The binder, an antibody Fv, covers a surface of a DUF2283 domain-containing protein built mostly from strands, where acidic side chains lie among hydrophobic ones and loops form the rim.

Target sequence: MKLEYDKSVDAAYIYLKYPLSDGEVKRSVECKKDIIFDFDDHGKLIGVEILNAKKVLGRKVIAESQTV

Starting design: VH: QVQLVQSGAEVKKPGASVKVSCKASGYSGVRLVFSWVRQAPGQGIEWMGWINESSGYTNYAQKVQGRVTMTTDRSTSTAYMDLRSLRSDDTAVYYCARHNYVTSFVSNDYENMDVWGQGTTVTVSS VL: DVVMTQSPLSLPVTLGQPASISCRSSQSLLNSKGKNFLNWFQQRPGQSPRRLIYKASNRDSGVPDRFSGSGSGTDFTLKISRVEAEDVGFYYCMQERQAPYTFGGGTKVEIK

Predicted structure:
Amino acid sequence: MKLEYDKSVDAAYIYLKYPLSDGEVKRSVECKKDIIFDFDDHGKLIGVEILNAKKVLGRKVIAESQTV
Amino acid sequence: QVQLVQSGAEVKKPGASVKVSCKASGYSGVRLVFSWVRQAPGQGIEWMGWINESSGYTNYAQKVQGRVTMTTDRSTSTAYMDLRSLRSDDTAVYYCARHNYVTSFVSNDYENMDVWGQGTTVTVSS
Amino acid sequence: DVVMTQSPLSLPVTLGQPASISCRSSQSLLNSKGKNFLNWFQQRPGQSPRRLIYKASNRDSGVPDRFSGSGSGTDFTLKISRVEAEDVGFYYCMQERQAPYTFGGGTKVEIK
Repeated sequence: MKLEYDKSVDAAYIYLKYPLSDGEVKRSVECKKDIIFDFDDHGKLIGVEILNAKKVLGRKVIAESQTV
Repeated sequence: QVQLVQSGAEVKKPGASVKVSCKASGYSGVRLVFSWVRQAPGQGIEWMGWINESSGYTNYAQKVQGRVTMTTDRSTSTAYMDLRSLRSDDTAVYYCARHNYVTSFVSNDYENMDVWGQGTTVTVSS
Repeated sequence: DVVMTQSPLSLPVTLGQPASISCRSSQSLLNSKGKNFLNWFQQRPGQSPRRLIYKASNRDSGVPDRFSGSGSGTDFTLKISRVEAEDVGFYYCMQERQAPYTFGGGTKVEIK
């Protein structure tokens, strides 16, 4: 697993599979307004995008991320 | 089919404010933003800013920063653009667009929305 | 902000002939995965803009195959292989690599 943070938009991504290939995400589902689950062709959860990441994850979690 | 319907034309005096609405119908999805652009008569497209419809995060073009406020109402799928302290050079057609934002994390072609409103003419005259 | 520069500003073309529009960005539009975040839009007279090309080279659904995009990094080209009467209008590039998103100044395509 890998956690990335984009400070320019305050968003984070949790990769359950890393790296992701182009077009590998086939379906995305929003859970509440700040969380998006990304699935592959076979229904596997391969990543999670977190919006408002400082608020949703907290600063300690983001400090452990790789900045993109 | 997804549609964006904008509020009607406005005539304003310098110093006033205008609030343009943009109601989306049809599709509901993920990773969507409303962008606002404007086009003065006989001129190119000027980007004003965007709002993430899910998070409410905004980013405004420097030229309108301090005078513009963008909001959304997720319950009605409606975006609003409020432009204050109007000047004659704010006379333009204002467009909203609903589209997928680009993420730094994934490349995902199936989320490929690009839908534009019909435009709202705002005329600012003394 | 990323500055987008188009050329030419005006492009008179003969019906049935090719047309080419250049767009240059002040910063690279490549992401870490080698994708270019550059779009092309068409605006026909009296209409709203319409996206033709996304991520530099991908045609949107319903866009004729006479339209193609190419380029990478900071230099991009939109080509129309054989211009038709319905292609008259303005064309804009736009970057979406970095907020705030920015448009080029536009290119007017007209039949001479």

At the start, heavy-chain CDR-H3 lies across target Y13, V25 and E49, CDR-H1 sits by target S28 and I36, and CDR-H2 reaches target E30. Numbering is sequential along each chain. All structures and effects on binding here are computed, not measured. Each mutant is built on and compared with the best design so far, the incumbent.

## Mutant 1

Problem: Is heavy-chain S54I+S55N+V106I an upgrade over the starting design?

Solution: Yes, it is a predicted upgrade and becomes the incumbent. In CDR-H2, I54 trades a hydrogen bond to target E30 for packing against target E30 and K33, and N55 settles against that lysine. Heavy-chain I106 keeps valine's partners, target Y13 and V25. Fuller packing may explain the gain, but no substitution is isolated.

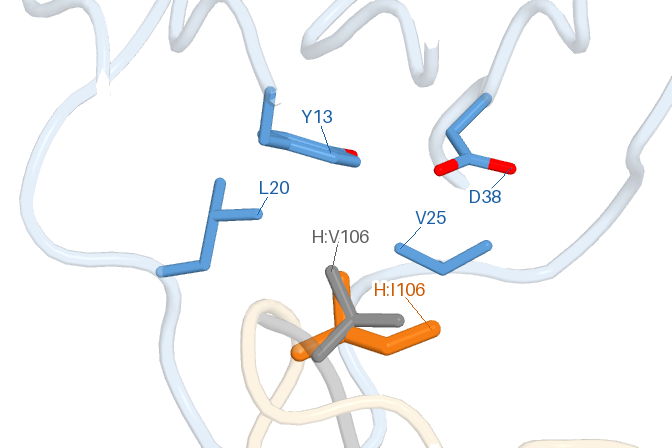
Heavy-chain V106I, with the old side chain gray, the new one orange, and target Y13, L20, V25 and D38 blue. Only one of the repeated predictions is pictured each time, with dashes for its possible hydrogen bonds; the text counts only contacts that most of the models share.

## Mutant 2

Problem: Does the binder attach better after heavy-chain I54Y+Y110D?

Solution: No, it is predicted to attach about as before, so the incumbent stays. Y54 still meets target E30 and K33, while D110 gives up tyrosine's contacts along target V25 to S28. New hydrogen bonds, including those from heavy-chain Y57 to target D34 and N52, may compensate.

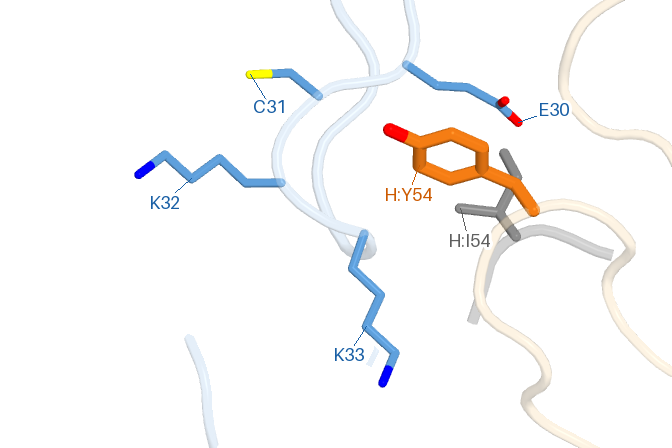
Heavy-chain I54Y beside target E30 and K33.

## Mutant 3

Problem: What is the binding verdict on heavy-chain F105Y+N108K?

Solution: Unfavorable: weaker predicted binding. Y105 gains a hydrogen bond to target E49 but loses phenylalanine's packing against target E4, D6, A11 and A12. K108 only grazes target V25. The added hydroxyl may pull the ring from its seat.

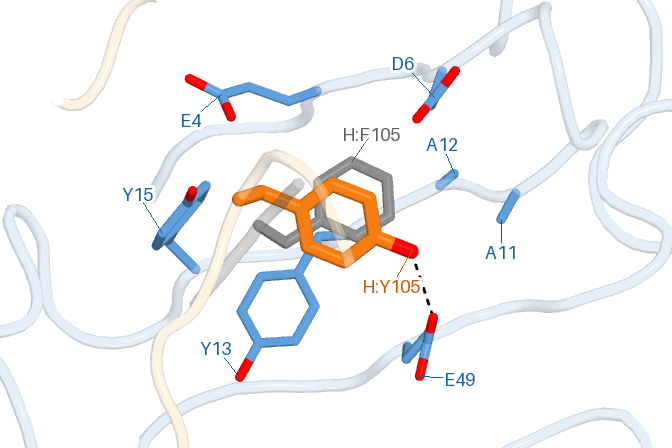
Heavy-chain F105Y among target E4, D6, A11, A12, Y13, Y15 and E49.

## Mutant 4

Problem: Is heavy-chain N52S+I106L+N108T an improvement or a regression?

Solution: A predicted regression. L106 keeps target Y13 and V25, T108 newly reaches target D22 and G23, and S52 has no lasting partner. Indirect losses may be the cost: heavy-chain V30 leaves target V29 and E30, and heavy-chain S104 loses its hydrogen bond to target D6.

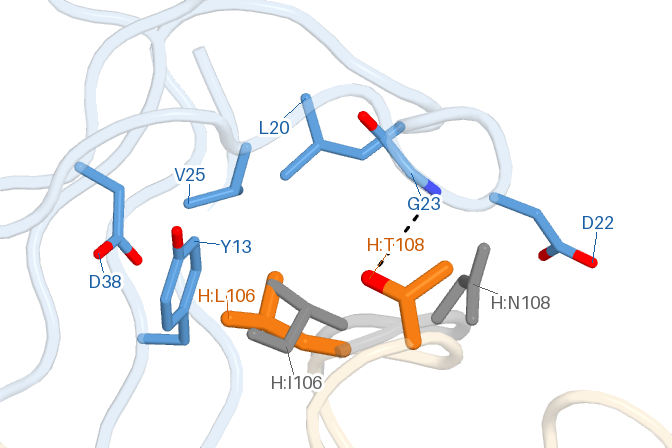
Heavy-chain I106L+N108T near target Y13, D22, G23 and V25.

## Mutant 5

Problem: Is heavy-chain N55S+Y110N an upgrade over the incumbent?

Solution: No, it is a predicted sideways move and is not kept. S55 loosens from target K33, and the smaller N110 merely brushes target V25 and K26, losing tyrosine's hydrogen bonds to target S28. The contacts do not explain why this costs so little.

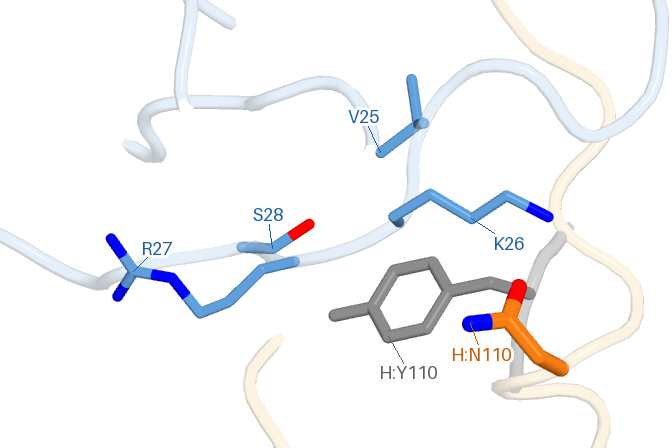
Heavy-chain Y110N beside target V25, K26, R27 and S28.

## Mutant 6

Problem: Does the binder attach better with heavy-chain Y57W and light-chain S32D+K33R?

Solution: No, it is predicted to attach less well. W57 gains packing against target V9 and D10, while D32 loses a faint touch on target V68. R33 keeps the salt bridge to target E4 and adds hydrogen bonds to target Y15 and Y18, but nears the positive target K2. That repulsion, or a lost hydrogen bond between heavy-chain Y110 and target S28, may outweigh the gains.

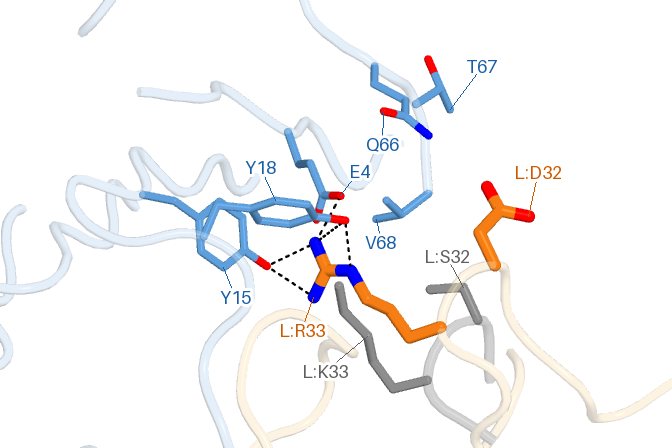
Light-chain S32D+K33R near target E4, Y15, Y18 and V68.

## Mutant 7

Problem: What is the verdict on heavy-chain R31Y+N55T with light-chain S32V?

Solution: Strongly unfavorable: much weaker predicted binding, with no reliable placement on the target. In the incumbent, heavy-chain R31 forms salt bridges to target D38 and E49, hydrogen-bonds to target S28 and rests on target I36. Tyrosine cannot supply that charge, a plausible cause, though the other substitutions may contribute.

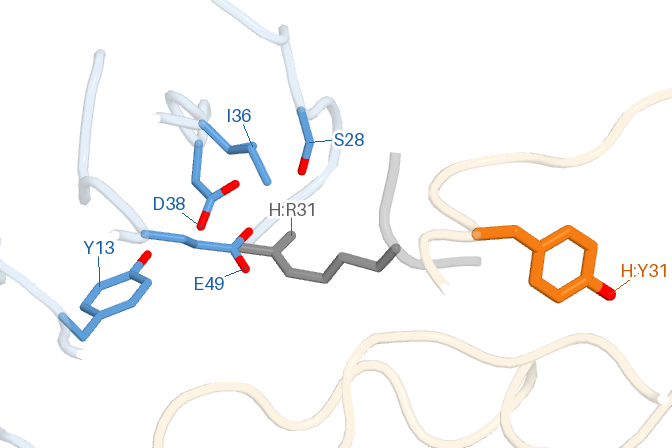
Heavy-chain R31Y with target S28, I36, D38 and E49.

## Mutant 8

Problem: Is heavy-chain Y110T with light-chain S32F an improvement or a regression?

Solution: A large predicted regression, leaving the complex uncertain. Threonine probably cannot span target V25 to S28 as tyrosine does, yet mutants 2 and 5 tolerate losing that ring. Suspicion therefore falls on threonine's branched shape, or on bulky F32 where serine only skims target V68.

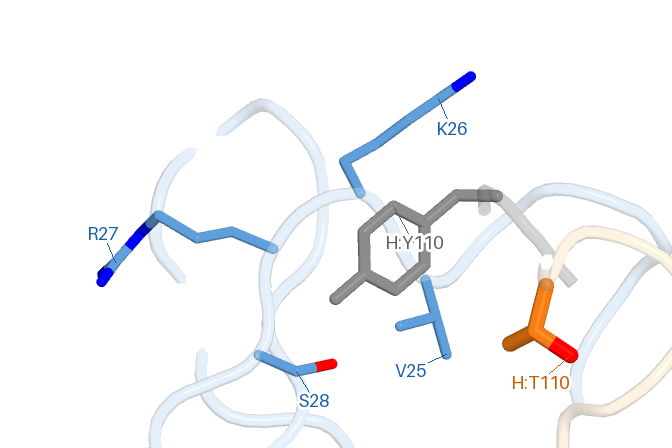
Heavy-chain Y110T overlaid on the incumbent's pose, beside target V25 to S28.

## Mutant 9

Problem: Is heavy-chain R31K with light-chain S32N an upgrade?

Solution: No, it is a steep predicted downgrade, without a trustworthy bound structure. Lysine keeps the charge but lacks arginine's broad guanidinium group, which may be needed to engage target S28, D38 and E49 together. A cost from N32, at the interface's edge, cannot be excluded.

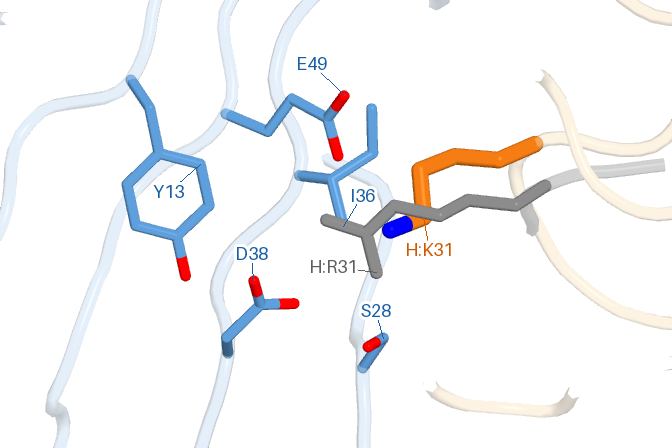
Heavy-chain R31K with target S28, I36, D38 and E49.

## Mutant 10

Problem: Does heavy-chain N55F+N108K make the binder attach better?

Solution: No, modelled attachment is weaker. F55 spreads beyond target K33 to E30, D34, I36 and L51, and K108 gains a salt bridge to target D6. However, heavy-chain V30, I54 and Y110 lose packing against target V29, K33 and V25 respectively, suggesting that the new contacts displace useful ones.

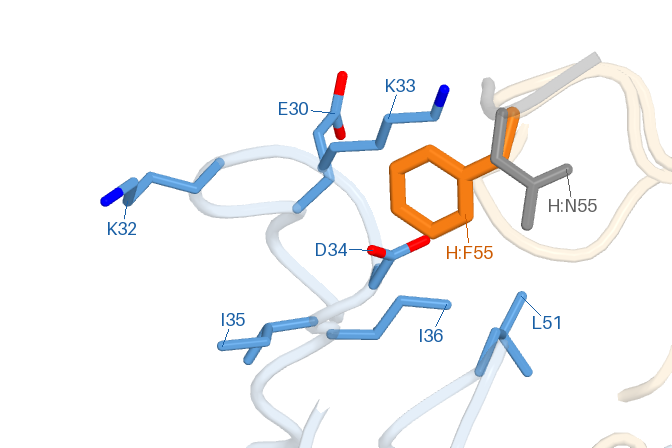
Heavy-chain N55F among target E30, K33, D34, I36 and L51.

## Mutant 11

Problem: What is the binding verdict on heavy-chain V30I+R31N+Y110F?

Solution: Very unfavorable: predicted binding is far weaker, and no dependable arrangement emerges. Short, neutral N31 cannot replace the salt bridges to target D38 and E49, the likeliest loss. I30 also adds bulk against target S28 to E30, and F110 lacks tyrosine's hydrogen-bonding hydroxyl.

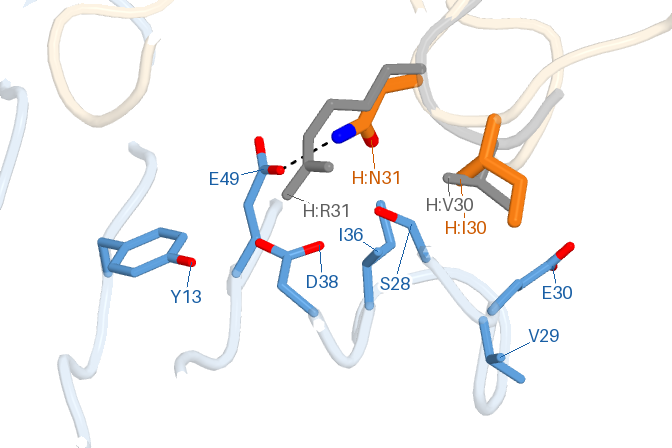
Heavy-chain V30I+R31N near target S28, V29, E30, D38 and E49.

## Mutant 12

Problem: Is heavy-chain S107D+Y110H an improvement or a regression?

Solution: A predicted improvement, and the new incumbent. Where serine hardly reaches target D22, D107 packs against it despite their like charges and hydrogen-bonds to the target G23 backbone. H110 retains packing along target V25 to R27 and a hydrogen bond to target S28, while its backbone partner shifts from target S28 to V25. Either backbone bond could help anchor CDR-H3.

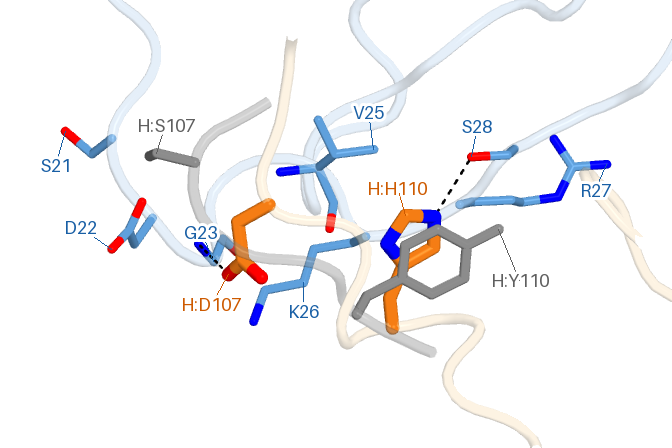
Heavy-chain S107D+Y110H beside target D22, G23 and V25 to S28.

## Mutant 13

Problem: Is heavy-chain G29F+V30T+H110R an upgrade?

Solution: No, it is a major predicted downgrade. F29 finds no stable partner, the more polar T30 loses valine's packing along target S28 to E30, and R110 abandons histidine's contacts. CDR-H3 hydrogen bonds to target D6, G23 and E49 also vanish, suggesting a broadly disturbed fit.

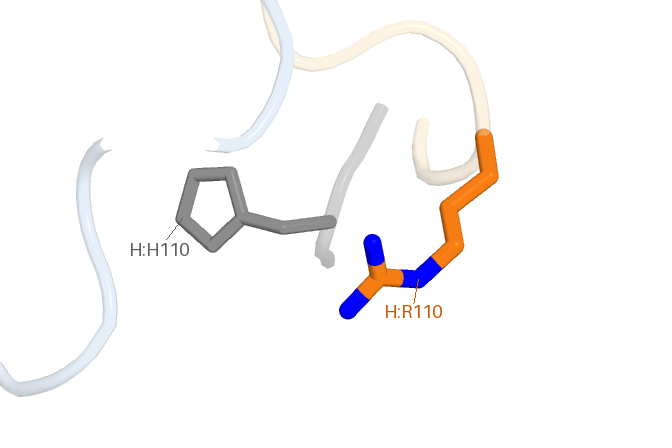
Heavy-chain H110R, with the incumbent overlaid on the mutant's pose and no target residue near enough to draw.

## Mutant 14

Problem: Does the binder attach better after heavy-chain V102P+S104D?

Solution: Yes, it is predicted to attach better, and both substitutions carry forward. The contacts do not explain it: position 102 makes no steady contact before or after, and D104 exchanges a hydrogen bond to target D6 for a like-charge approach. Proline might stiffen CDR-H3 in a useful shape.

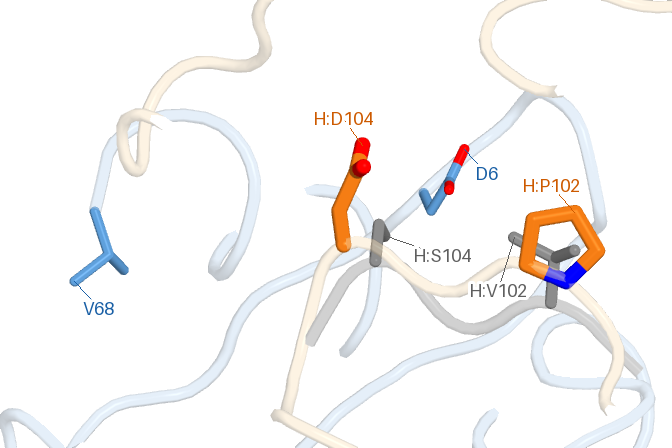
Heavy-chain V102P+S104D with target D6 and V68.

## Mutant 15

Problem: What is the binding verdict on heavy-chain R31N+I54Y?

Solution: Sharply unfavorable: much weaker predicted binding, with the binder's position unresolved. Y54, beside target E30 and K33, is tolerated in mutant 2, so removing arginine from target D38 and E49 is the more probable cause.

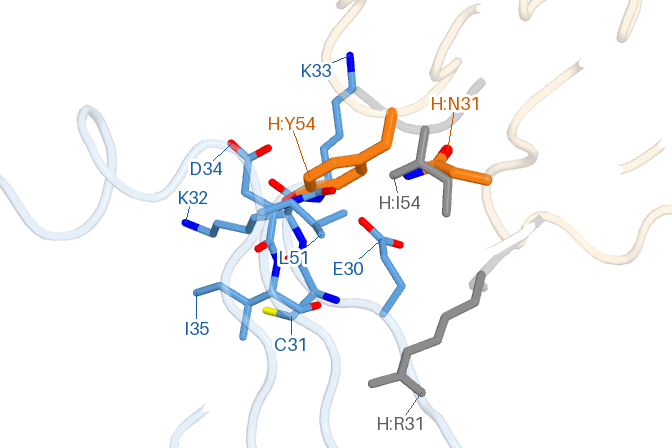
Heavy-chain R31N+I54Y overlaid on the incumbent's pose, near target E30, K33, D34 and L51.

## Mutant 16

Problem: Is heavy-chain I54L+N55S+H110D an improvement or a regression?

Solution: A predicted regression. L54 adds packing against target I36 and L51, and S55 also meets that leucine. But D110 loses histidine's hold on target V25 to S28, and heavy-chain V30 leaves target V29 and E30. Since mutant 2 tolerates D110, any cost from it probably depends on context.

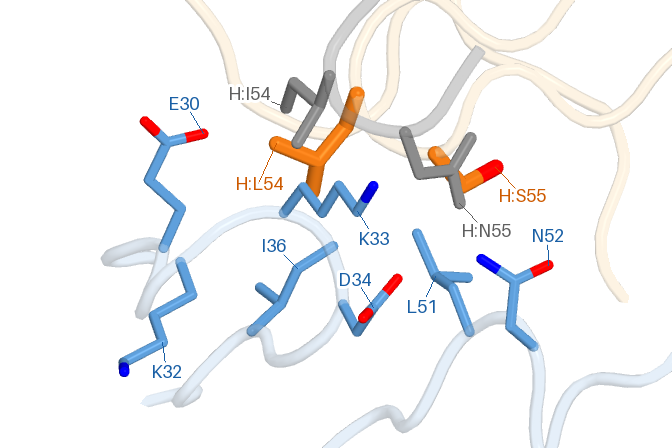
Heavy-chain I54L+N55S near target E30, K33, I36 and L51.

## Mutant 17

Problem: Is heavy-chain N55I+F105Q+D107R an upgrade?

Solution: No, it is a severe predicted downgrade, with no credible docked arrangement. Q105 removes the ring lying against target A11 to Y13, R107 puts a long cation where aspartate bonds to target G23, and I55 alters a marginal contact near target K33. Lost aromatic packing is a reasonable but unproven explanation.

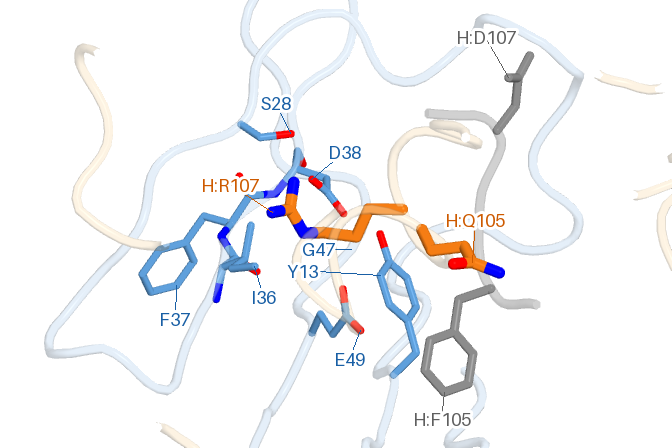
Heavy-chain F105Q+D107R overlaid on the incumbent's pose, with target Y13, I36, D38 and E49.

## Mutant 18

Problem: Does the binder attach better after heavy-chain R31K+Y57I+D104S?

Solution: No, it is predicted to attach far less well. K31 retains target I36 and D38 but loses target S28 and E49, and heavy-chain Y101 also loses its hydrogen bond to that glutamate. I57 meets target N52, while S104 only grazes target D6 and V68. Charge alone again seems insufficient at position 31, though reverting position 104 may also hurt.

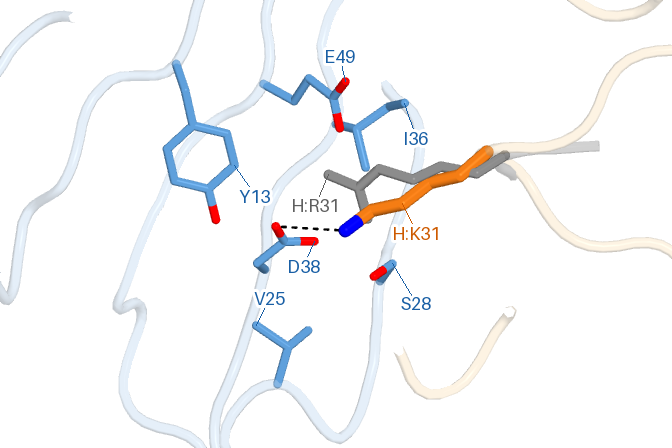
Heavy-chain R31K among target Y13, S28, I36, D38 and E49.

## What the target wants

The best design is mutant 14, carrying heavy-chain S54I+S55N+V102P+S104D+V106I+S107D+Y110H. It is predicted to bind far better than the start, through a confidently modelled interface.

Final design: VH: QVQLVQSGAEVKKPGASVKVSCKASGYSGVRLVFSWVRQAPGQGIEWMGWINEINGYTNYAQKVQGRVTMTTDRSTSTAYMDLRSLRSDDTAVYYCARHNYPTDFIDNDHENMDVWGQGTTVTVSS VL: DVVMTQSPLSLPVTLGQPASISCRSSQSLLNSKGKNFLNWFQQRPGQSPRRLIYKASNRDSGVPDRFSGSGSGTDFTLKISRVEAEDVGFYYCMQERQAPYTFGGGTKVEIK

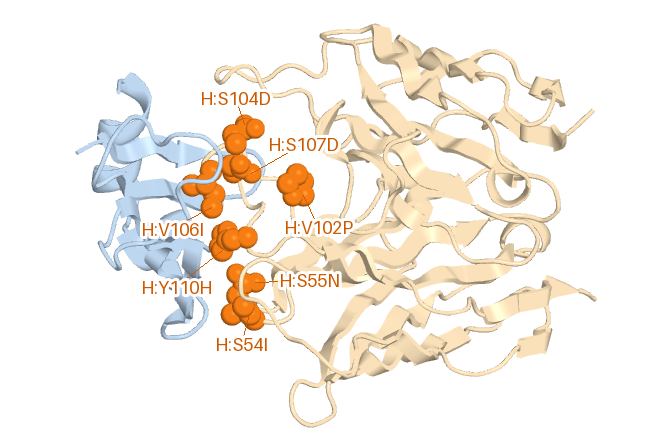
The whole final complex, with the target pale blue, the binder pale orange and side chains that differ from the start as orange spheres.

The predictions favor arginine at heavy-chain 31, spanning target S28, D38 and E49, and phenylalanine at heavy-chain 105, seated against target A11 to Y13. Around these they favor aliphatic packing from heavy-chain V30, I54 and I106, and polar groups that reach the target backbone from heavy-chain D107 and H110. Light-chain K33 and K35 pair with target E4 and D22 respectively. Heavy-chain P102 and D104 are favored together, for unclear reasons.

Because the substitutions come in groups, these assignments remain inferences. The predictions disfavor every mutant that replaces heavy-chain V30, R31 or F105, or light-chain S32, and they caution against adding contacts at the rim at the expense of existing packing.